Mutations of a nanobody against a Pseudomonas response regulator

The surface covered by this nanobody, on a Pseudomonas response regulator, consisted of a helix bearing leucines, alanines and glutamates, together with a neighboring loop and the start of another helix. All structures and binding outcomes described here were computed, not measured.

Target sequence: MGAGPAVLHVLLVEDDSTLRLLACEAIEALGHRAHACESAEAAEQMLRANAFQVLLSDVGLGGRSGLELARQVRDEYSGMHLVLASGHAVDLTREGLGMARLLPKPYDLAQLSALLGELAK

Starting nanobody: QVQLVESGGGLVRPGGSLRLSCAASGSSGIFNVMGWYRQAPGKQRELVARILISGSTKYADSVKGRFTISRDNAKNAVYLQMNSLKPEDTAVYYCNALDLNPGMSAYWGQGTQVTVSS

The two are predicted to dock like this:
């Protein structure tokens, strides 16, 4: 067998329980690992307890925004890939997140597969 | 229209067994993920088990070693064998199916009651 594909450990942050379930199971079905949280606060706790390669956060979280969370991860967890999901246009460069990827909502399995495949290279 | 219909629930004594079944109708294809969730009164719905089209499984810690999930792709069906039942397994059990192609959709059954009691 050739070298196996890299397995990404993804921290998924999504406050909608149905979208959280779908995204989590989609990531697992693509051969990666997912830990799912409903808030930025829960994500901070997970980050302290576990190592992740990817943050995939919805911008529109109930409390702290996904943009605020992504900036914290940018500053405190160098080497993590940052992906922000949004149903609205977001100027990531203006938000200080020019290194991050935007994942437009609604997204499907093919878009998620392409994104994670690029990040796993 | 996709419909999921659960069966096999009921009343059982502690230590007993039940087998839940869920059949899907109205689907044009095989679901990527099928599974079982449960909700006890006053609690949030929780994963019990799920199984991928590949056969790969995941279980809640509270049911490992006692429950077994399986699927029959030809029948678009998922099953949950529940052994060594405890009173804390009492809940409404919901069948769940995820279609990850071409979009991402989740489908839920109406639920079947499982009661474990003397």
């Amino acid at each position: 067998m050739g070298a196996g594909p890299a397995v990404l450990h993804v921290l998924l942050v999504e406050d909608d329980s149905t979208l959280r379930l779908l995204a989590c199971e989609a990531i697992e079905a693509l051969g990666h690992r997912a830990h799912a949280c409903e808030s930025a606060e829960a994500a901070e706790q997970m980050l302290r307890a576990n190592a992740f390669q990817v943050l995939l956060s919805d911008v529109g979280l109930g409390g702290r925004s996904g943009l605020e969370l992504a900036r914290q991860v940018r500053d405190e967890y160098s080497g993590m890939h940052l992906v922000l999901a949004s149903g609205h246009a977001v100027d990531l460069t203006r938000e200080g997140l020019g290194m991050a990827r935007l994942l437009p909502k609604p997204y499907d399995l093919a878009q998620l597969s392409a994104l994670l495949g690029e990040l796993a290279k | 229209q996709v419909q999921l219909v659960e069966s096999g629930g009921g009343l059982v004594r502690p230590g007993g067994s039940l087998r839940l079944s869920c059949a899907a109708s109205g689907s044009s294809g095989i679901f990527n993920v099928m599974g079982w969730y449960r909700q006890a009164p006053g609690k949030q719905r929780e994963l019990v088990a799920r199984i991928l089209i590949s056969g790969s499984t995941k279980y809640a810690d509270s049911v490992k070693g006692r429950f077994t999930i399986s699927r029959d792709n030809a029948k678009n069906a998922v099953y949950l064998q529940m052994n060594s039942l405890k009173p804390e397994d009492t809940a409404v059990y919901y069948c769940n199916a995820l279609d990850l192609n071409p979009g991402m959709s989740a489908y839920w059954g109406q639920g079947t009651q499982v009661t474990v009691s003397s």

Residues are numbered sequentially along each chain, without an antibody numbering scheme. Initially, the binder's CDR3 loop lay against target Leu21, Leu22, Glu25, Ala26 and Asp108, while CDR2 reached target Glu25 and Glu28. Every mutation was made in the nanobody, starting from the best design so far, the incumbent.

1. Leu100 in CDR3, which rested on target Ala26, was changed to Trp. The mutant ranked lower and had no reliable pose. The indole may have been too bulky to lie against the helix.

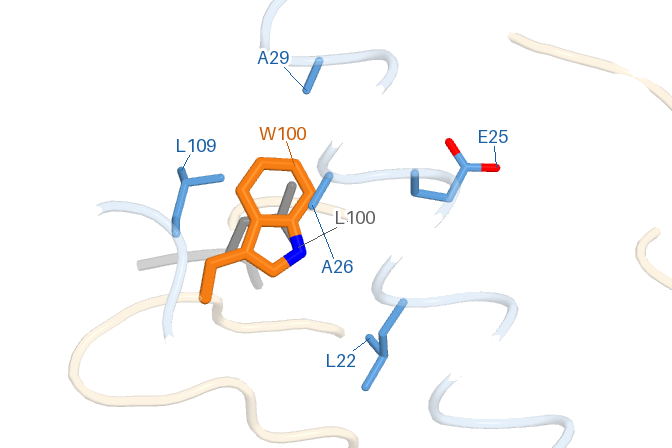
Leu100 (gray) to Trp (orange) is shown near target Leu22, Ala26 and Leu109 (blue). These views use one predicted model apiece and draw its polar contacts as dashes; only those that persist from model to model count as bonds in the text.

2. Arg50 to Lys in CDR2 was combined with Ala106 to Thr in CDR3. The arginine had formed salt bridges with target Glu25 and Glu28, and the alanine had touched target Leu22. Predicted affinity fell, and the pose was uncertain. Lysine keeps the charge but lacks arginine's broad hydrogen-bonding group, although either mutation could have been responsible.

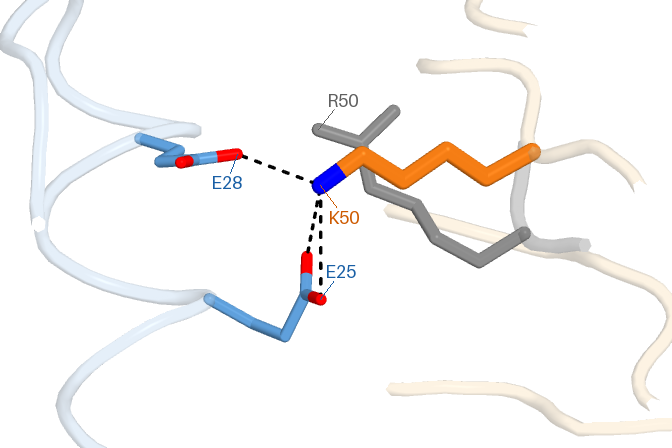
Arg50 to Lys is shown with target Glu25 and Glu28.

3. Arg50 to Pro replaced the same salt-bridging residue alone. The calculation strongly disfavored it and gave no dependable pose. Proline removed the charge and may also have distorted the strand.

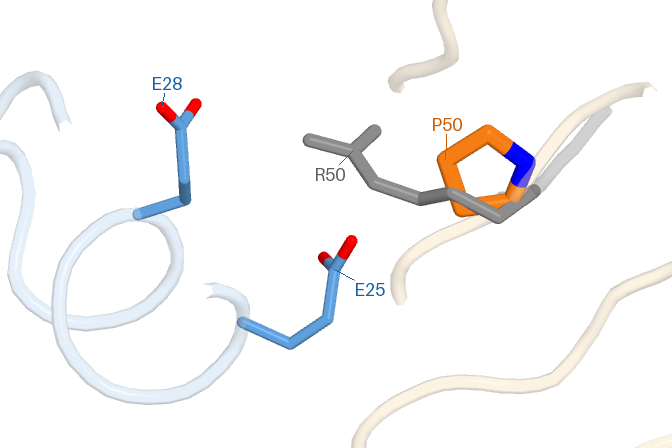
Arg50 to Pro is overlaid on the earlier pose beside target Glu25 and Glu28.

4. Pro102 to Asn altered a CDR3 residue that only grazed target Asp108. Predicted affinity rose sharply, and the mutant became the incumbent. The backbone of Asn102 hydrogen-bonded to that aspartate. Proline has no amide hydrogen to donate, so the gain plausibly owed more to removing proline than to adding asparagine.

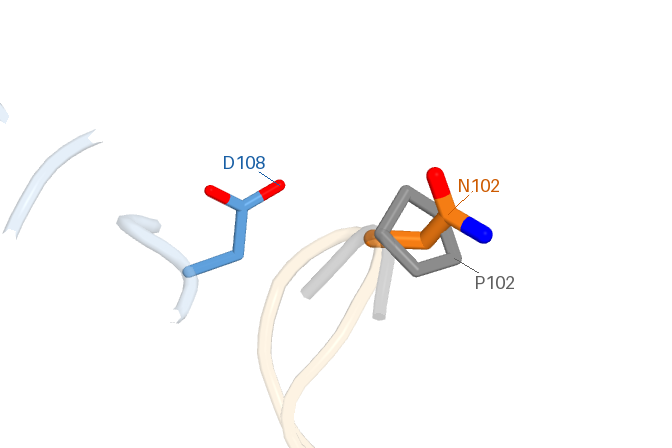
Pro102 to Asn is shown in the new pose with target Asp108.

5. Asn101 in CDR3, in marginal contact with target Asp108 and Leu109, was changed to Tyr. This mutant ranked lower. The tyrosine merely brushed the leucine, and such faint contacts did not explain the decline.

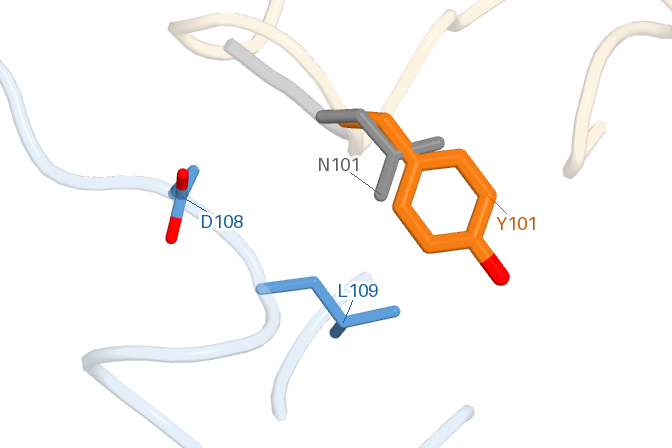
Asn101 to Tyr appears beside target Asp108 and Leu109.

6. Leu100 to Ile changed a residue that now lay against target Ala26 and Leu109 and shared a backbone hydrogen bond with the latter. Predicted affinity fell steeply, with no trustworthy pose. Isoleucine branches next to the backbone, which may have hindered the conformation needed for that bond.

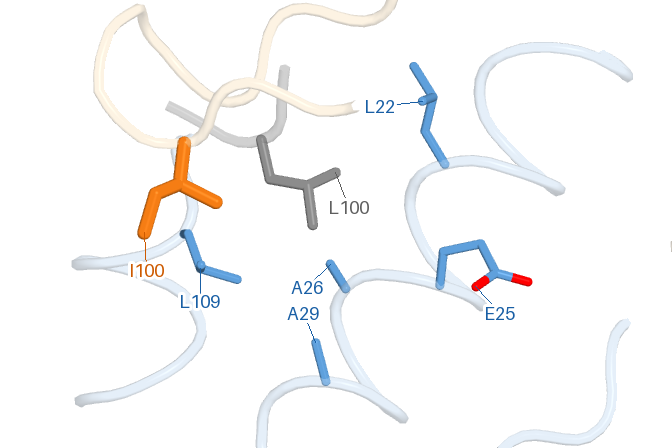
Leu100 to Ile appears near target Leu22, Ala26 and Leu109.

7. Leu98 to Met and Gly103 to Pro were made together in CDR3. The leucine had covered target Leu21, Leu22 and Glu25, while the glycine had skimmed target Pro106, Tyr107 and Asp108. The calculation favored the pair, and both were carried forward. Met98 kept the leucine's partners, and Pro103 made no lasting contact. Binder Tyr37, Arg50 and Asn102 gained packing against target Leu21, Glu25 and Asp108, respectively. Either a more adaptable side chain or a stiffer loop could have helped.

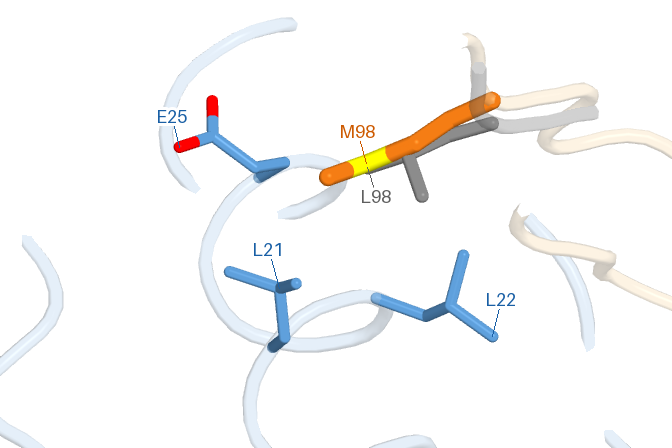
Leu98 to Met is drawn with target Leu21, Leu22 and Glu25.

8. Val33 to Arg in CDR1 accompanied Arg50 to Pro. The valine had scarcely reached target Glu25, whereas Arg50 had paired with target Glu25 and Glu28. The mutant ranked far lower and could not be placed reliably. An arginine at position 33 apparently could not rescue the proline mutation.

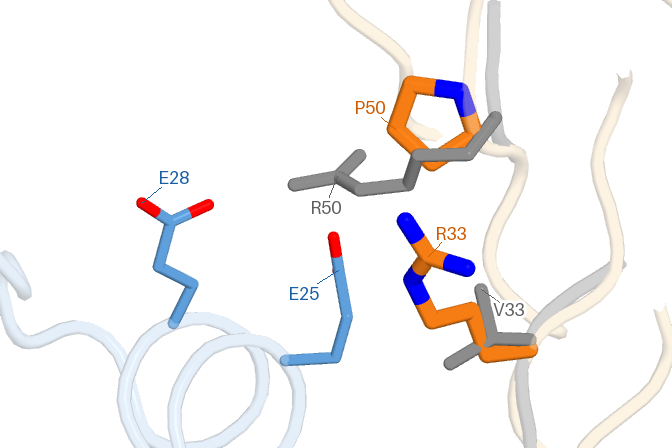
Val33 to Arg and Arg50 to Pro are overlaid on the earlier pose near target Glu25 and Glu28.

9. Val33 to Ile, at the fringe of target Glu25, was paired with Met98 to Glu, over target Leu21, Leu22 and Glu25. The calculation strongly disfavored this mutant and left its pose unresolved. A carboxylate among leucines and beside another acid seemed the likelier cause, though neither mutation was tested alone.

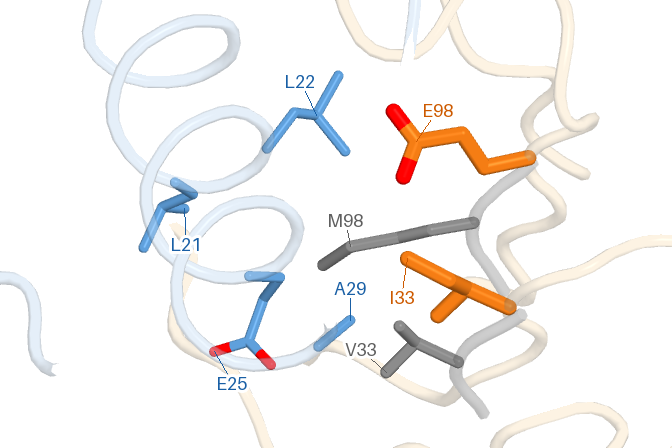
Val33 to Ile and Met98 to Glu appear with target Leu21, Leu22, Glu25 and Ala29.

10. Leu100 to Glu replaced a side chain lying against target Leu22, Ala26 and Leu109. Predicted affinity rose, giving a new incumbent with a shifted pose. Glu100 kept the backbone hydrogen bond to target Leu109 and added backbone bonding and packing with target Ala110. Binder Asn32, Tyr37 and Gln44 gained contact with target Leu109, Leu22 and Ser17, respectively. Arg50 retained only its salt bridge to target Glu25, and Met98 left target Leu21. Glutamate, slim and unbranched near the backbone, may have suited pairing with the exposed start of the target helix.

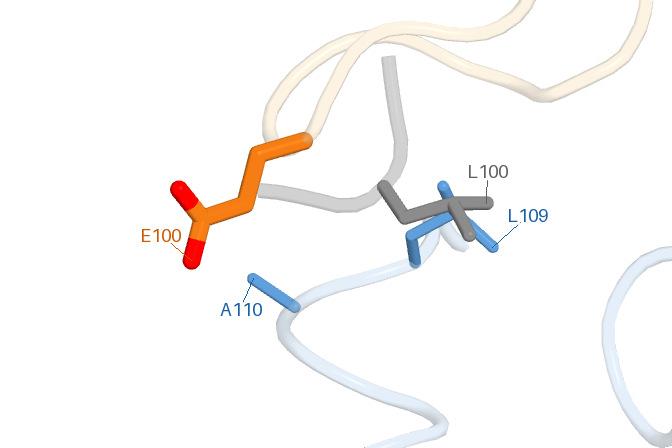
Leu100 to Glu is shown in the new pose with target Leu109 and Ala110.

11. Asn102, by now only lightly touching target Asp108, was changed to Tyr. The calculation disfavored the mutation. The ring added no firmer contact, and binder Glu100 lost its backbone bond to target Leu109, suggesting that the extra bulk disturbed the loop.

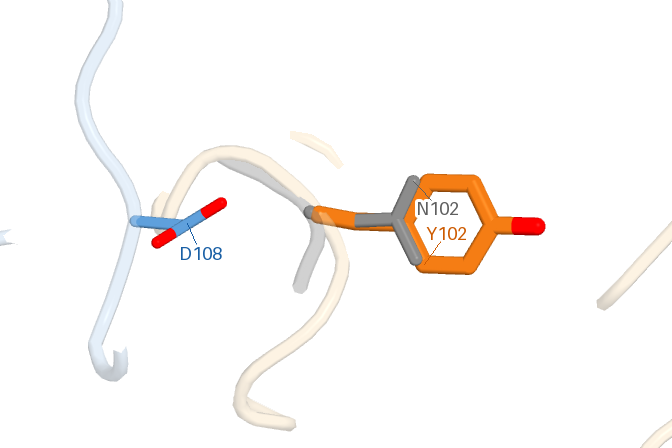
Asn102 to Tyr is drawn beside target Asp108.

12. Asn96 to Trp enlarged a residue at the base of CDR3 that had just reached target Leu22. The mutant ranked far lower. The tryptophan pressed against target Leu22 and Glu25, and binder Pro103 gained contacts, but binder Tyr37, Gln44 and Lys58 lost their packing against target Leu22, Ser17 and Glu25. The ring probably made room for itself at the expense of the wider interface.

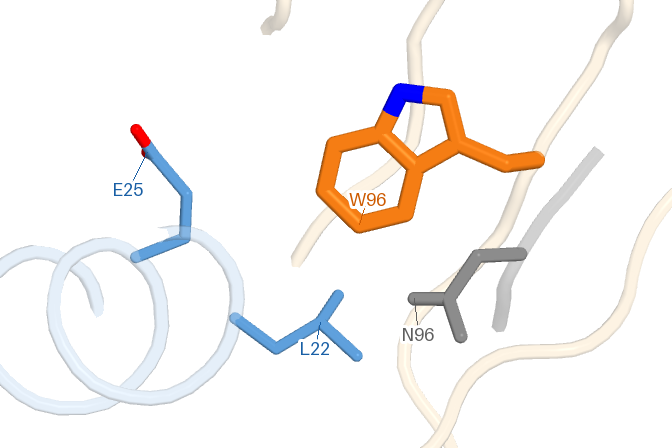
Asn96 to Trp is shown with target Leu22 and Glu25.

13. Asp99 to Ser and Asn102 to Glu changed CDR3 residues that brushed target Leu109 and Asp108, respectively. Predicted affinity was essentially unchanged, and the incumbent stayed. Both contacts remained faint, consistent with peripheral side chains, although opposing effects could have canceled.

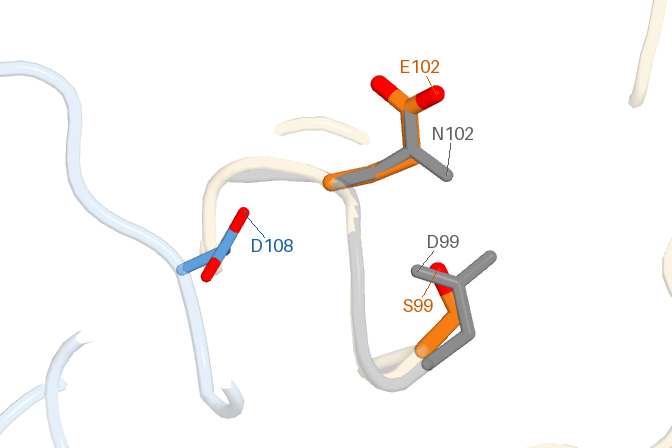
Asp99 to Ser and Asn102 to Glu appear with target Asp108.

14. Met98 to Asp was combined with Glu100 to Ile. The methionine had nestled among target Leu22, Ala26 and Leu109, and the glutamate had bonded to the backbone of target Leu109 and Ala110. Predicted affinity fell sharply, and no credible pose emerged. A buried charge, branching beside the backbone, or both may have been at fault.

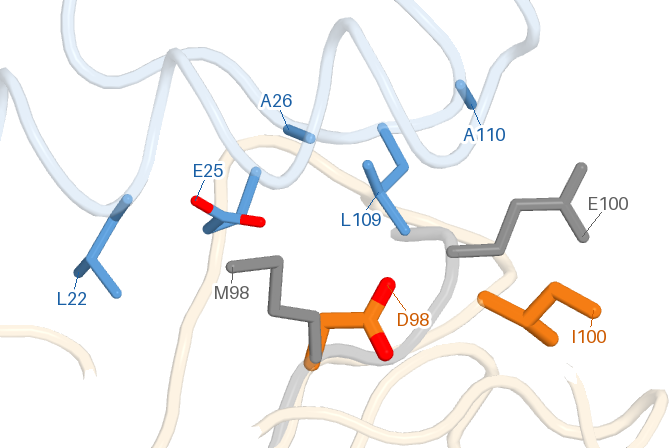
Met98 to Asp and Glu100 to Ile are overlaid on the earlier pose near target Leu22, Ala26, Leu109 and Ala110.

15. Lys58 to His in CDR2 came with Asn101 to Tyr. The lysine had formed salt bridges with target Glu25 and Glu28, while the asparagine had grazed target Asp108 and Ala110. The mutant ranked far lower, its pose uncertain. Tyr101 alone had cost less in an earlier incumbent, so replacing lysine with mostly neutral histidine probably contributed.

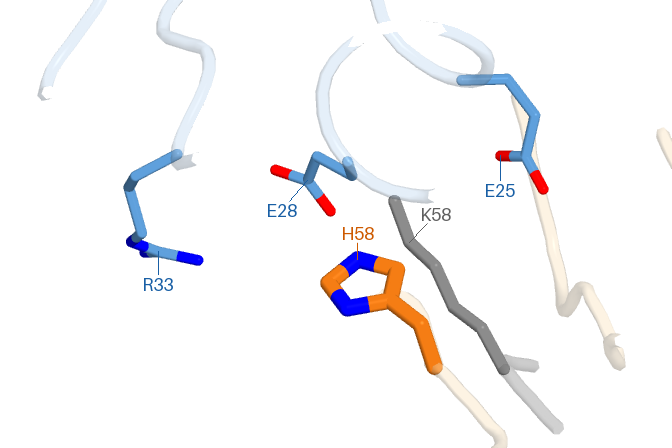
Lys58 to His is drawn with target Glu25, Glu28 and Arg33.

16. Met98 to Ile reshaped the side chain set among target Leu22, Ala26 and Leu109. It was strongly disfavored by the calculation. Isoleucine hardly reached the leucines and lost the alanine, suggesting that this position needed reach and a suitable shape as well as hydrophobicity.

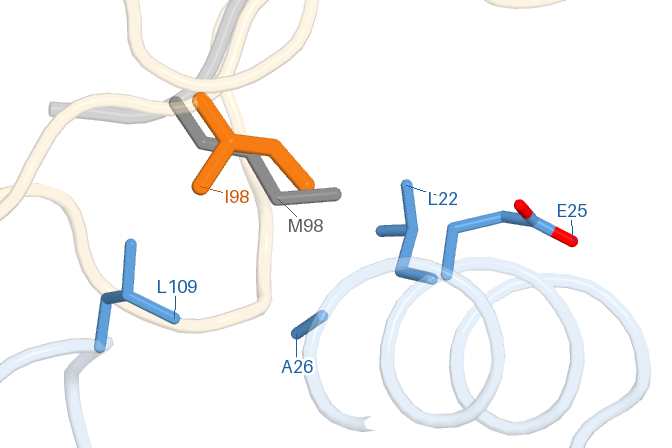
Met98 to Ile appears among target Leu22, Glu25, Ala26 and Leu109.

17. Arg50, still salt-bridged to target Glu25, was changed to Val. Predicted affinity fell steeply, and the binder had no dependable placement. A short, neutral side chain presumably could not complement the acidic patch, even with binder Lys58 present.

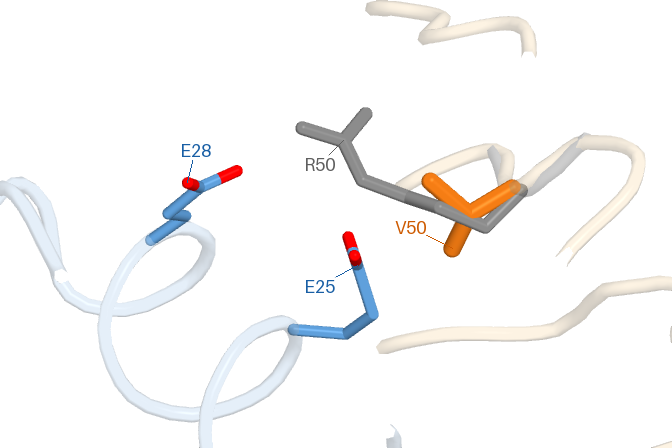
Arg50 to Val is overlaid on the earlier pose beside target Glu25 and Glu28.

18. Met104 to Asn replaced a CDR3 side chain lodged against target Leu22, Ala23, Ala26 and Tyr107. The mutant ranked far lower. Asparagine only skimmed target Pro106 and Tyr107. Binder Ser105 and Ala106 gained contacts, but Tyr37 lost target Leu22, and target Leu109 lost both its packing with Met98 and its backbone bond with Glu100. The methionine had probably anchored the loop on this nonpolar patch.

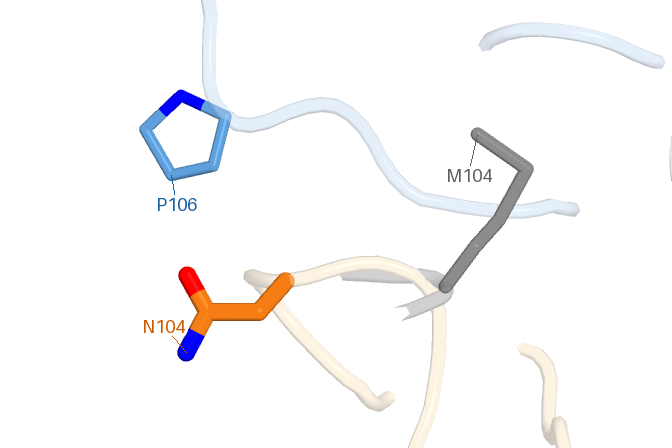
Met104 to Asn is shown in the mutant's pose with target Pro106.

The best design overall was mutant 10, which carried Leu98 to Met, Leu100 to Glu, Pro102 to Asn and Gly103 to Pro. It ranked far higher than the starting nanobody, and its interface was predicted with confidence.

Final nanobody: QVQLVESGGGLVRPGGSLRLSCAASGSSGIFNVMGWYRQAPGKQRELVARILISGSTKYADSVKGRFTISRDNAKNAVYLQMNSLKPEDTAVYYCNAMDENNPMSAYWGQGTQVTVSS

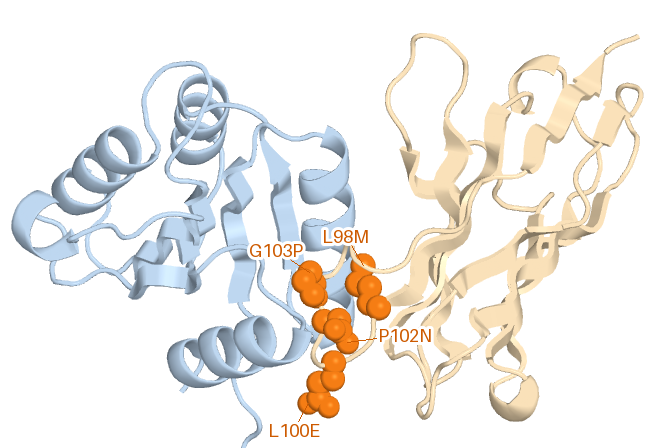
The final complex is shown with the target pale blue, the binder pale orange and the mutated side chains as orange spheres.

Against this target, the predictions favored long, flexible, nonpolar side chains at binder positions 98 and 104, where methionines together covered target Leu22, Ala23, Ala26, Tyr107 and Leu109. Framework Tyr37 and Trp108 added aromatic packing around target Leu22. The predictions also favored positive charge facing target Glu25 and Glu28, supplied by Arg50 and, on less direct evidence, Lys58. In CDR3, they favored a backbone able to hydrogen-bond near target Asp108 to Ala110, with glutamate at position 100 and a modest polar residue in place of proline at 102.

The calculation disfavored isoleucine at binder positions 98 or 100, large aromatic rings at 96 and 100 to 102, a short polar residue at 104, and every replacement tried for Arg50. Acids at 98 were also disfavored, though they were tested only alongside other mutations.